The target is a DUF1722 domain-containing protein from Macrococcus: MDNSKEQKKAVEKRWREEKYKVMYYSQQHYNSIRQLMKNQLADIDRLNREIAEAYSIEPTHGSMVNTFQHIWGYFKKKATEEEKKHILNLIDALPSSNDALITELSQLAIQYEIQYLKDSSLLKAPLH

The starting design is a 64-residue helical minibinder: SLREIKRRIVEKGQREYGVSPETGATVLRMLNNNADAEEVWAYLEKNTSEEAAEEVADAVTFYQ

Computed backbone of the complex, before any changes:
Amino acid sequence: MDNSKEQKKAVEKRWREEKYKVMYYSQQHYNSIRQLMKNQLADIDRLNREIAEAYSIEPTHGSMVNTFQHIWGYFKKKATEEEKKHILNLIDALPSSNDALITELSQLAIQYEIQYLKDSSLLKAPLH
Amino acid sequence: SLREIKRRIVEKGQREYGVSPETGATVLRMLNNNADAEEVWAYLEKNTSEEAAEEVADAVTFYQ
Repeated sequence: MDNSKEQKKAVEKRWREEKYKVMYYSQQHYNSIRQLMKNQLADIDRLNREIAEAYSIEPTHGSMVNTFQHIWGYFKKKATEEEKKHILNLIDALPSSNDALITELSQLAIQYEIQYLKDSSLLKAPLH
Repeated sequence: SLREIKRRIVEKGQREYGVSPETGATVLRMLNNNADAEEVWAYLEKNTSEEAAEEVADAVTFYQ
């Protein structure tokens, strides 16, 4: 039998893993799940249902741009000027640059050992 | 202004997420020295809580 502290830790870990994929698909679901987290969500099944609903939404150009810009915030101090220019150009080329962005940001997260992003589902799994 | 945005981020962490005055001063110094979201997250996870780290680091990514 799981207790509420263990469920809350599982919810927090799962949210960190999925939040950028949720943001990619649906800003509305991203915002509503953040509200659940602020209210101390401790129900992993509830979280997983909200995440699954988000993944059924068609991403927009705006949600893609917003997501990759936020992910870029983890590289700001570490990335070279050449890497910065390249990633920003790829963001400007969305949606066509989508697969390249995922691939290259995943490679950079590994290279720079970005702990926050290491288990991010957006950077690990195919989107379709 | 960017300086005021950084201050408001830290103040929200103090008001809503248990960030102490000393920890808040350190995070503000880190932001004024161009700390990225990973650095802010790692510091707050260690020195306050996962919730504070998550919310404050997320706010840092918004002003990029």

The site is mostly helical and rich in positive charge. The target's Arg16, Lys19, Arg34, Lys38, Lys77 and Lys78 meet acidic binder side chains, while its His70, Gly73, Tyr74 and Tyr116 offer surfaces to pack against. The binder docks mainly through helices 3 and 4. All structures here are predicted, and the binding outcomes are computed from their interfaces rather than measured. Each mutant is built on and compared with the template, meaning the best design so far.

With Asn34Asp, predicted binding comes out about equal to that of the starting design. Asn34, in a binder loop, only grazes target Lys77. The aspartate rests against that lysine and adds a backbone hydrogen bond, but the closer contact brings no clear benefit, so the template stays.

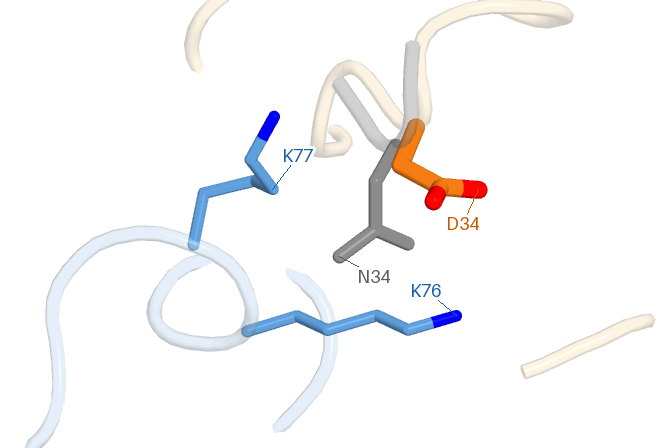
Asn34Asp beside target Lys76 and Lys77, with the old side chain in gray, the new one in orange and target residues in blue. The close-ups each come from a single predicted structure, whose polar contacts are dashed; a bond that most other predictions lack is treated as absent in the text.

Glu39Asp yields a binder expected to grip the target about as firmly as the template does. Glu39, on helix 3, forms a salt bridge with target Lys77, whereas the shorter aspartate makes no lasting contact. That bridge appears dispensable, and the template is unchanged.

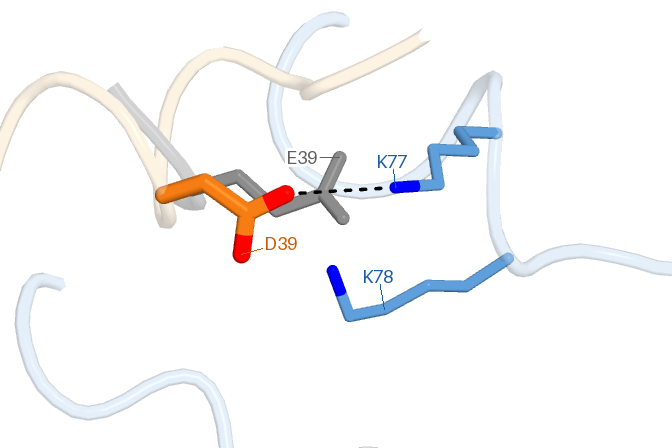
Glu39Asp with target Lys77 and Lys78.

As for Gln64Val, the binder ends up with far better predicted binding. The C-terminal glutamine lies against target Gly73 and Lys76, while valine only brushes Lys76 and Lys77, so its own contacts do not explain the gain. Elsewhere, binder Asp58 gains a hydrogen bond to target Tyr20 and binder Asn34 settles against target Lys77, which may reflect better overall seating. This mutant becomes the template.

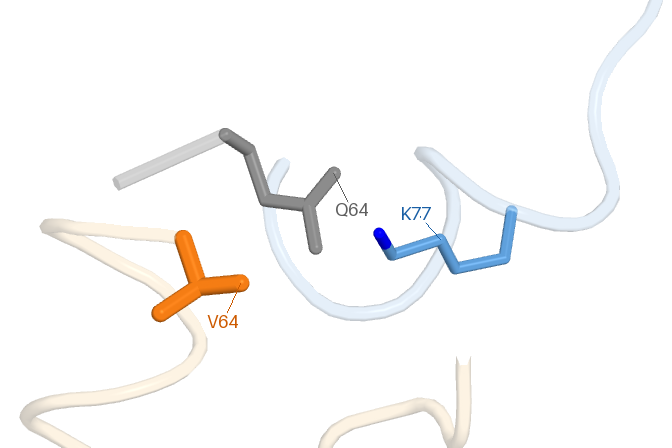
Gln64Val near target Lys77, with the old binder laid onto the new pose.

For binding to the target, the combination of Ala37Thr, Glu38Arg, Glu51Gln and Asp58Ile is predicted to be very harmful. The mutant has no reliable docked position and is dropped. In the template, Ala37 touches target Tyr74, Glu38 hydrogen-bonds to the backbone of target Gln115 and Tyr116, and Glu51 contacts target Lys38. Binder Asp58 engages target Lys19, Tyr20, Tyr30 and His70. Removing three acids opposite a basic surface is a plausible cause, though no single substitution can be blamed.

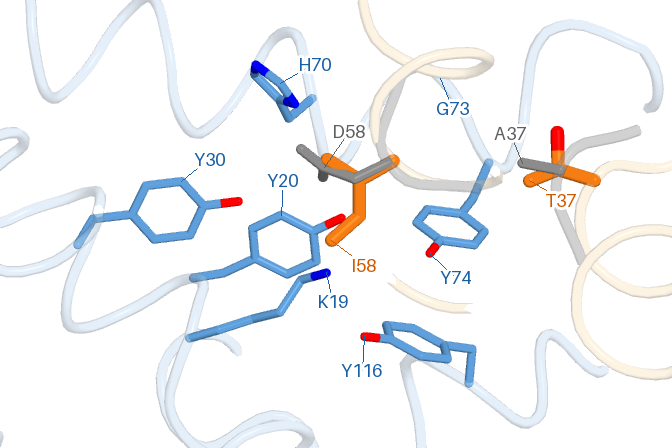
Asp58Ile and Ala37Thr laid onto the earlier design's pose, with target residues including Lys19, Tyr20, His70 and Tyr74.

The next mutant carries Glu50Lys, and the computed verdict is that it destabilizes binding. Glu50, on helix 4, forms a salt bridge with target Arg16 while sitting close to the like charge of target Glu12. Lysine still touches Glu12 but cannot pair with the arginine, suggesting that the bridge is worth more than relief from the repulsion. Glu50 stays.

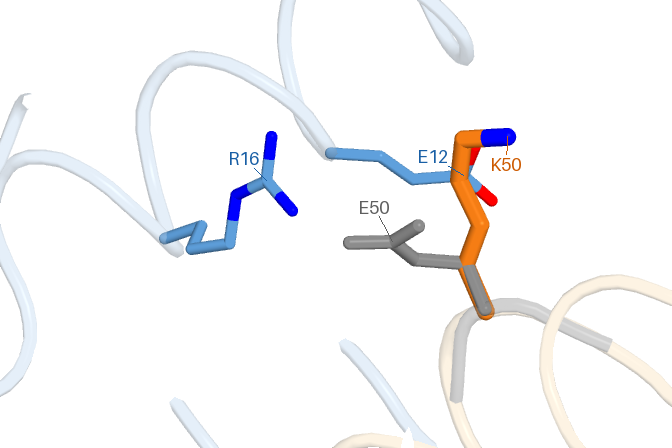
Glu50Lys with target Glu12 and Arg16.

Were the binder to take on Thr61Ile, the predicted result would be a large loss of binding. Thr61, on helix 4, sits against target Gly73 and Tyr74 and hydrogen-bonds to the backbone of target His70. With isoleucine, no convincing complex emerges. A glycine lets a neighbouring helix come very close, so there is probably little room for the extra bulk. The substitution is set aside.

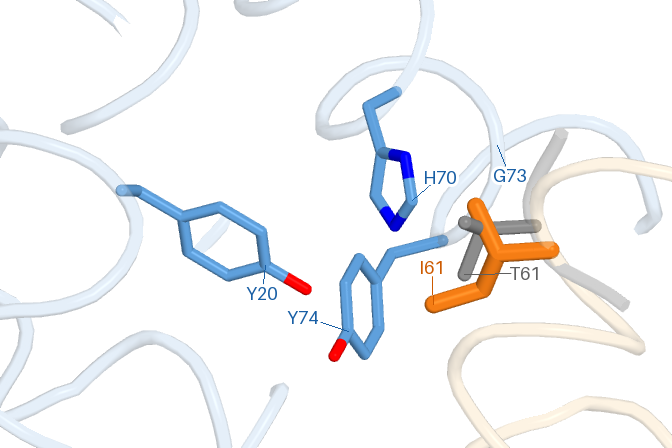
Thr61Ile with target Tyr20, His70, Gly73 and Tyr74.

With Glu51Asn, modelled binding comes out stronger than for the template. Glu51, on helix 4, leans on target Lys38 and hydrogen-bonds to its backbone, while the shorter, neutral asparagine only skims target Met37 and Lys38. Binder Asp58 also loses its salt bridge to target Lys19, so the contacts leave the improvement unexplained. Asn51 is carried forward.

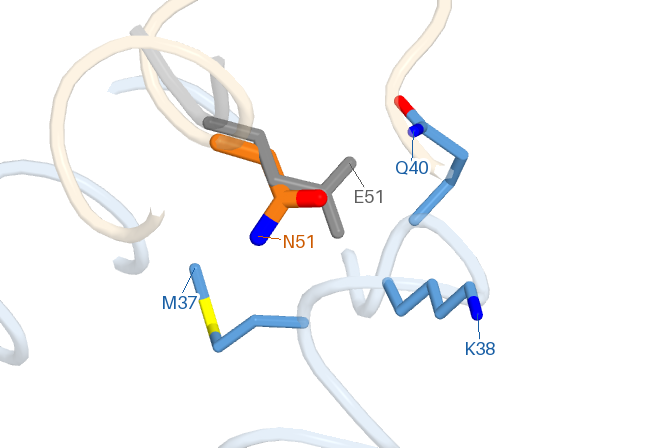
Glu51Asn with target Met37, Lys38 and Gln40.

Phe62Glu yields a binder predicted to hold the target about as firmly as before. At this position late in helix 4, both side chains lie against target His70, so the contact does not seem to require an aromatic ring. The template keeps Phe62.

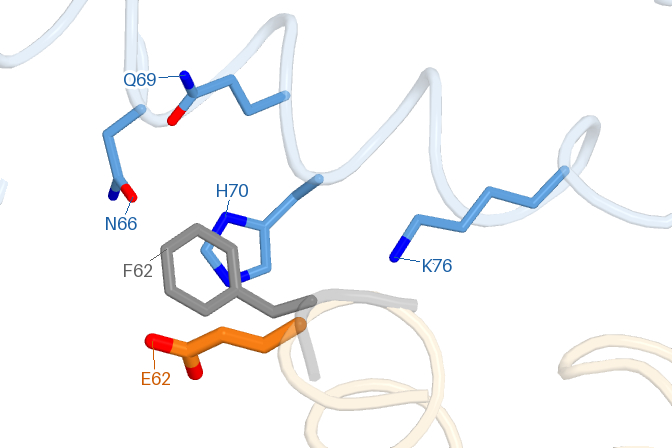
Phe62Glu with target Asn66, Gln69, His70 and Lys76.

As for Asp36Gln, the mutant ends up binding far worse in the prediction. Asp36, in the loop before helix 3, rests on target Lys77 and forms a salt bridge with target Lys78. The glutamine mutant cannot be placed on the target with confidence. A short acid probably suits this pair of lysines, although aspartate could also help shape the binder's own loop. Asp36 is retained.

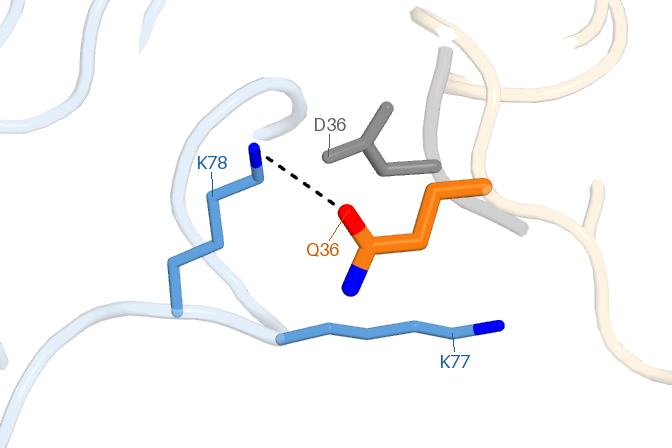
Asp36Gln with target Lys77 and Lys78.

For binding to the target, Thr61Ala is computed to be beneficial. Alanine preserves the packing against target Gly73 and Tyr74 and the backbone hydrogen bond to target Lys76. Nearby, binder Ala57 now touches target Tyr74, and binder Asp58 gains a backbone hydrogen bond to that tyrosine and recovers its bridge to target Lys19. A few other contacts lapse, but together with the isoleucine result this suggests that a smaller side chain lets helix 4 sit more snugly. Ala61 joins the template.

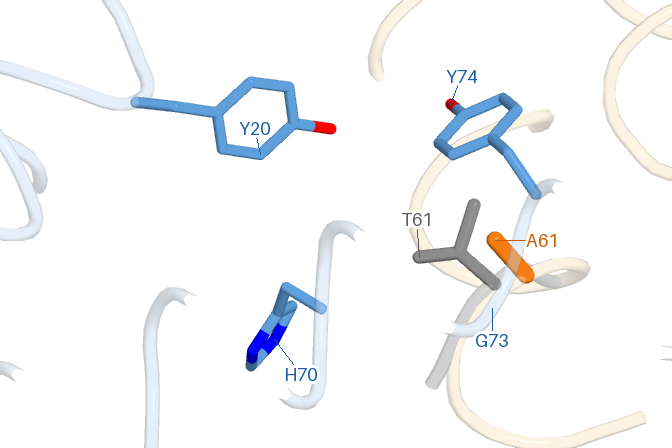
Thr61Ala with target Tyr20, His70, Gly73 and Tyr74.

Another mutant combines Glu54Asp, Ala57Trp, Ala61Tyr and Val64Glu, and the predicted verdict is strongly destabilizing for binding. No dependable pose is found, and the template stands. There, Glu54 pairs with target Lys19, Val64 hardly reaches the target, and both alanines lie against target Tyr74. Large rings in place of those methyl groups could well crowd the interface, but their effect cannot be separated from the other changes.

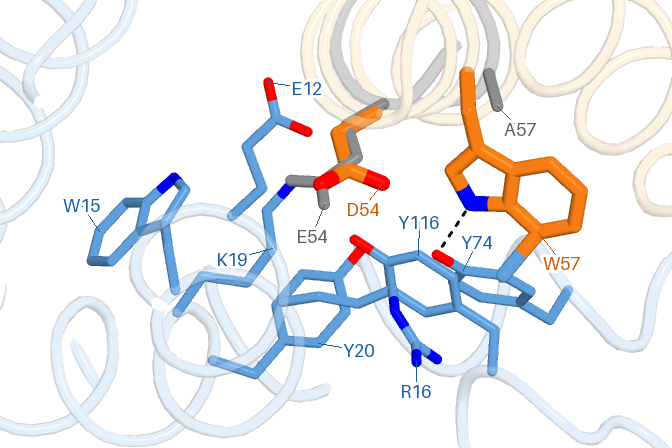
Glu54Asp and Ala57Trp with target residues including Arg16, Lys19, Tyr74 and Tyr116.

Were the binder to adopt Tyr17Phe, Trp41Ala, Ala61Lys and Phe62Leu together, the expected result would be much weaker binding. Phe17 keeps the tyrosine's contact with target Lys38. Trp41 spans target Arg16, Gln115 and Tyr116, of which alanine reaches only the last, and Leu62 gives up the contacts with target His70 and Lys76. Lys61 adds hydrogen bonds to target His70, yet these do not rescue the set. Lost packing and bulk at 61 are both possible causes, and none of the four is kept.

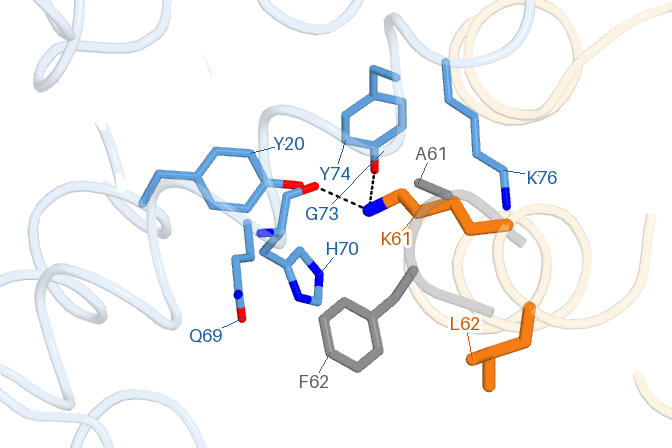
Ala61Lys and Phe62Leu with target residues including His70, Gly73, Tyr74 and Lys76.

With Glu54Ser, computed binding comes out roughly level with the template. On helix 4, serine keeps the glutamate's packing against target Arg16 and Tyr116 and replaces the salt bridge to target Lys19 with a hydrogen bond. A small polar group seems sufficient here, perhaps because binder Asp58 already pairs with that lysine. The template is unchanged.

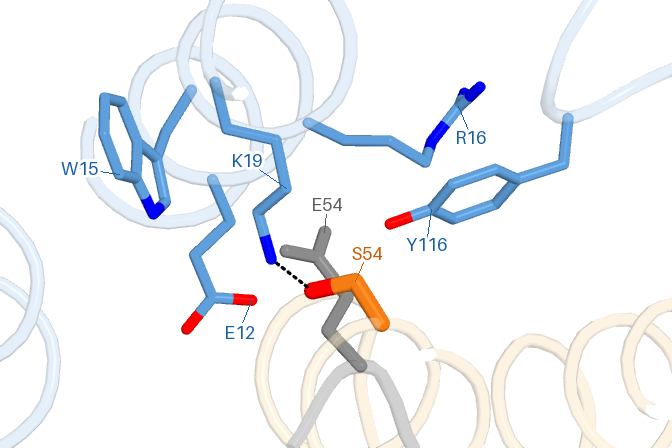
Glu54Ser with target residues including Arg16, Lys19 and Tyr116.

Combining Ala37Val, Glu38Tyr, Glu54Met and Ala61His yields a binder predicted to grip far less firmly. Val37 still touches target Tyr74, but Tyr38 trades the backbone hydrogen bonds with target Gln115 and Tyr116 for packing alone. Met54 lies along target Trp15, Arg16 and Lys19 without a salt bridge, and His61 engages target His70 while losing Tyr74 and Lys76. The missing polar contacts and the larger residue at 61 may both contribute, and the set is discarded.

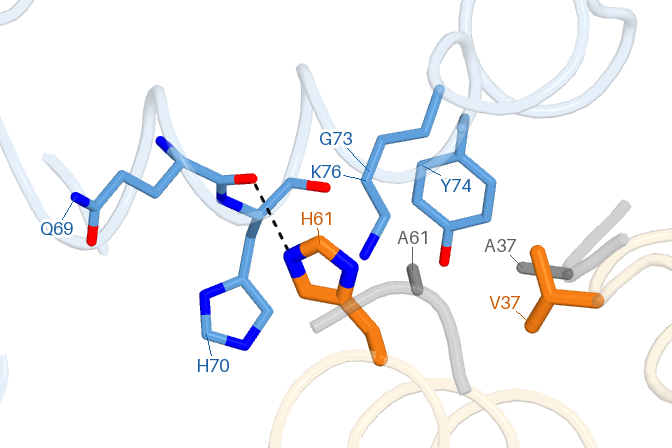
Ala61His and Ala37Val with target Gln69, His70, Gly73, Tyr74 and Lys76.

As for Glu50Gln, the binder ends up with worse modelled binding. Glutamine is nearly the same size and still contacts target Glu12, but the salt bridge to target Arg16 disappears, as does the one between binder Asp58 and target Lys19. Like the lysine result, this points to the value of a negative charge at 50, and the glutamate stays.

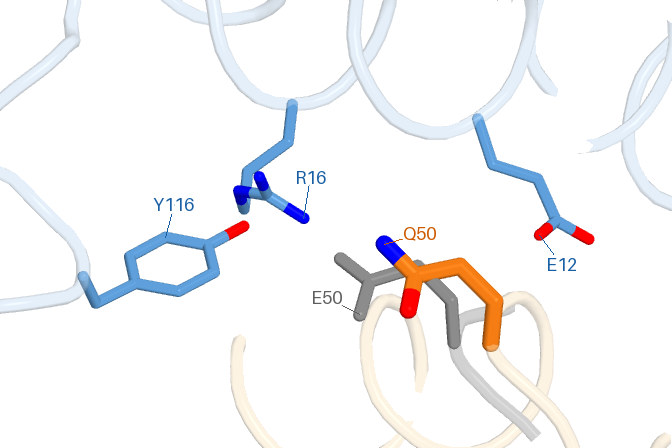
Glu50Gln with target Glu12, Arg16 and Tyr116.

For binding to the target, the set of Asn34Asp, Ala42Gln, Glu45Lys and Glu54Ser is predicted to be beneficial. Asp34 turns a hydrogen bond with target Lys77 into a salt bridge, and Ser54 exchanges its predecessor's bridge for hydrogen bonds to target Lys19 and Tyr116. On helix 3, Gln42 just reaches target Gln115, while position 45 has no stable target contact before or after. Asn34Asp alone made little difference on the starting design, as did Glu54Ser on this template, so the gain can only be assigned to the group. All four are kept.

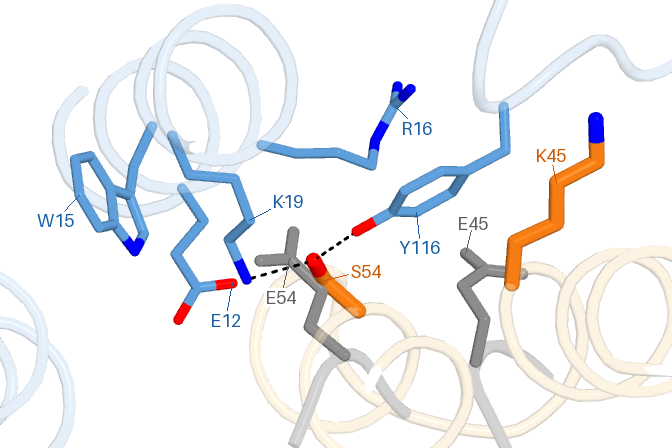
Glu54Ser and Glu45Lys with target Glu12, Trp15, Arg16, Lys19 and Tyr116.

This last mutant is the best design overall, with a confidently modelled interface and far better predicted binding than the start. It carries Asn34Asp, Ala42Gln, Glu45Lys, Glu51Asn, Glu54Ser, Thr61Ala and Gln64Val.

Its sequence is: SLREIKRRIVEKGQREYGVSPETGATVLRMLNNDADAEEVWQYLKKNTSENAASEVADAVAFYV

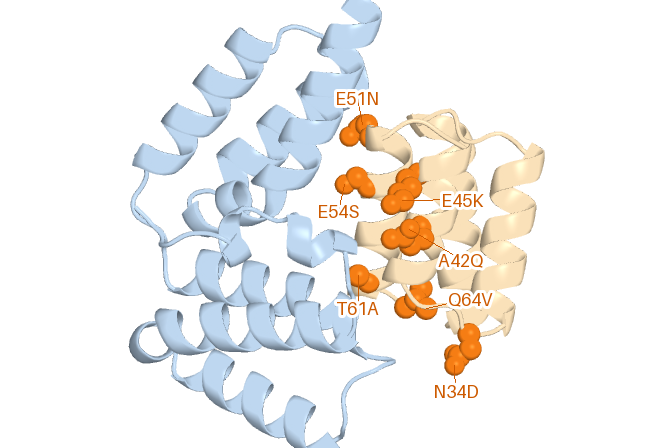
The whole final complex, with the target in pale blue, the binder in pale orange and side chains that differ from the start as orange spheres.

Against this target, the predictions favor acids at particular places. The clearest are binder Asp36, facing target Lys77 and Lys78, and binder Glu50, facing target Arg16. Binder Glu38 on the target backbone at Gln115 and Tyr116, binder Asp58 at target Lys19 and Tyr20, and the broad ring of binder Trp41 also look central, though each was changed only alongside other residues. Other positions are more forgiving: the salt bridges from binder 39 and 54 can go, and 62 accepts either phenylalanine or glutamate.

The predictions also favor alanine at binder 61, against target Gly73 and Tyr74, and, for less evident reasons, asparagine at 51 and valine at 64. They argue against bulk at 61 and, more tentatively, at binder 37 and 57, which also face target Tyr74. The preferred binder keeps that face small and preserves the negative charges at 36 and 50.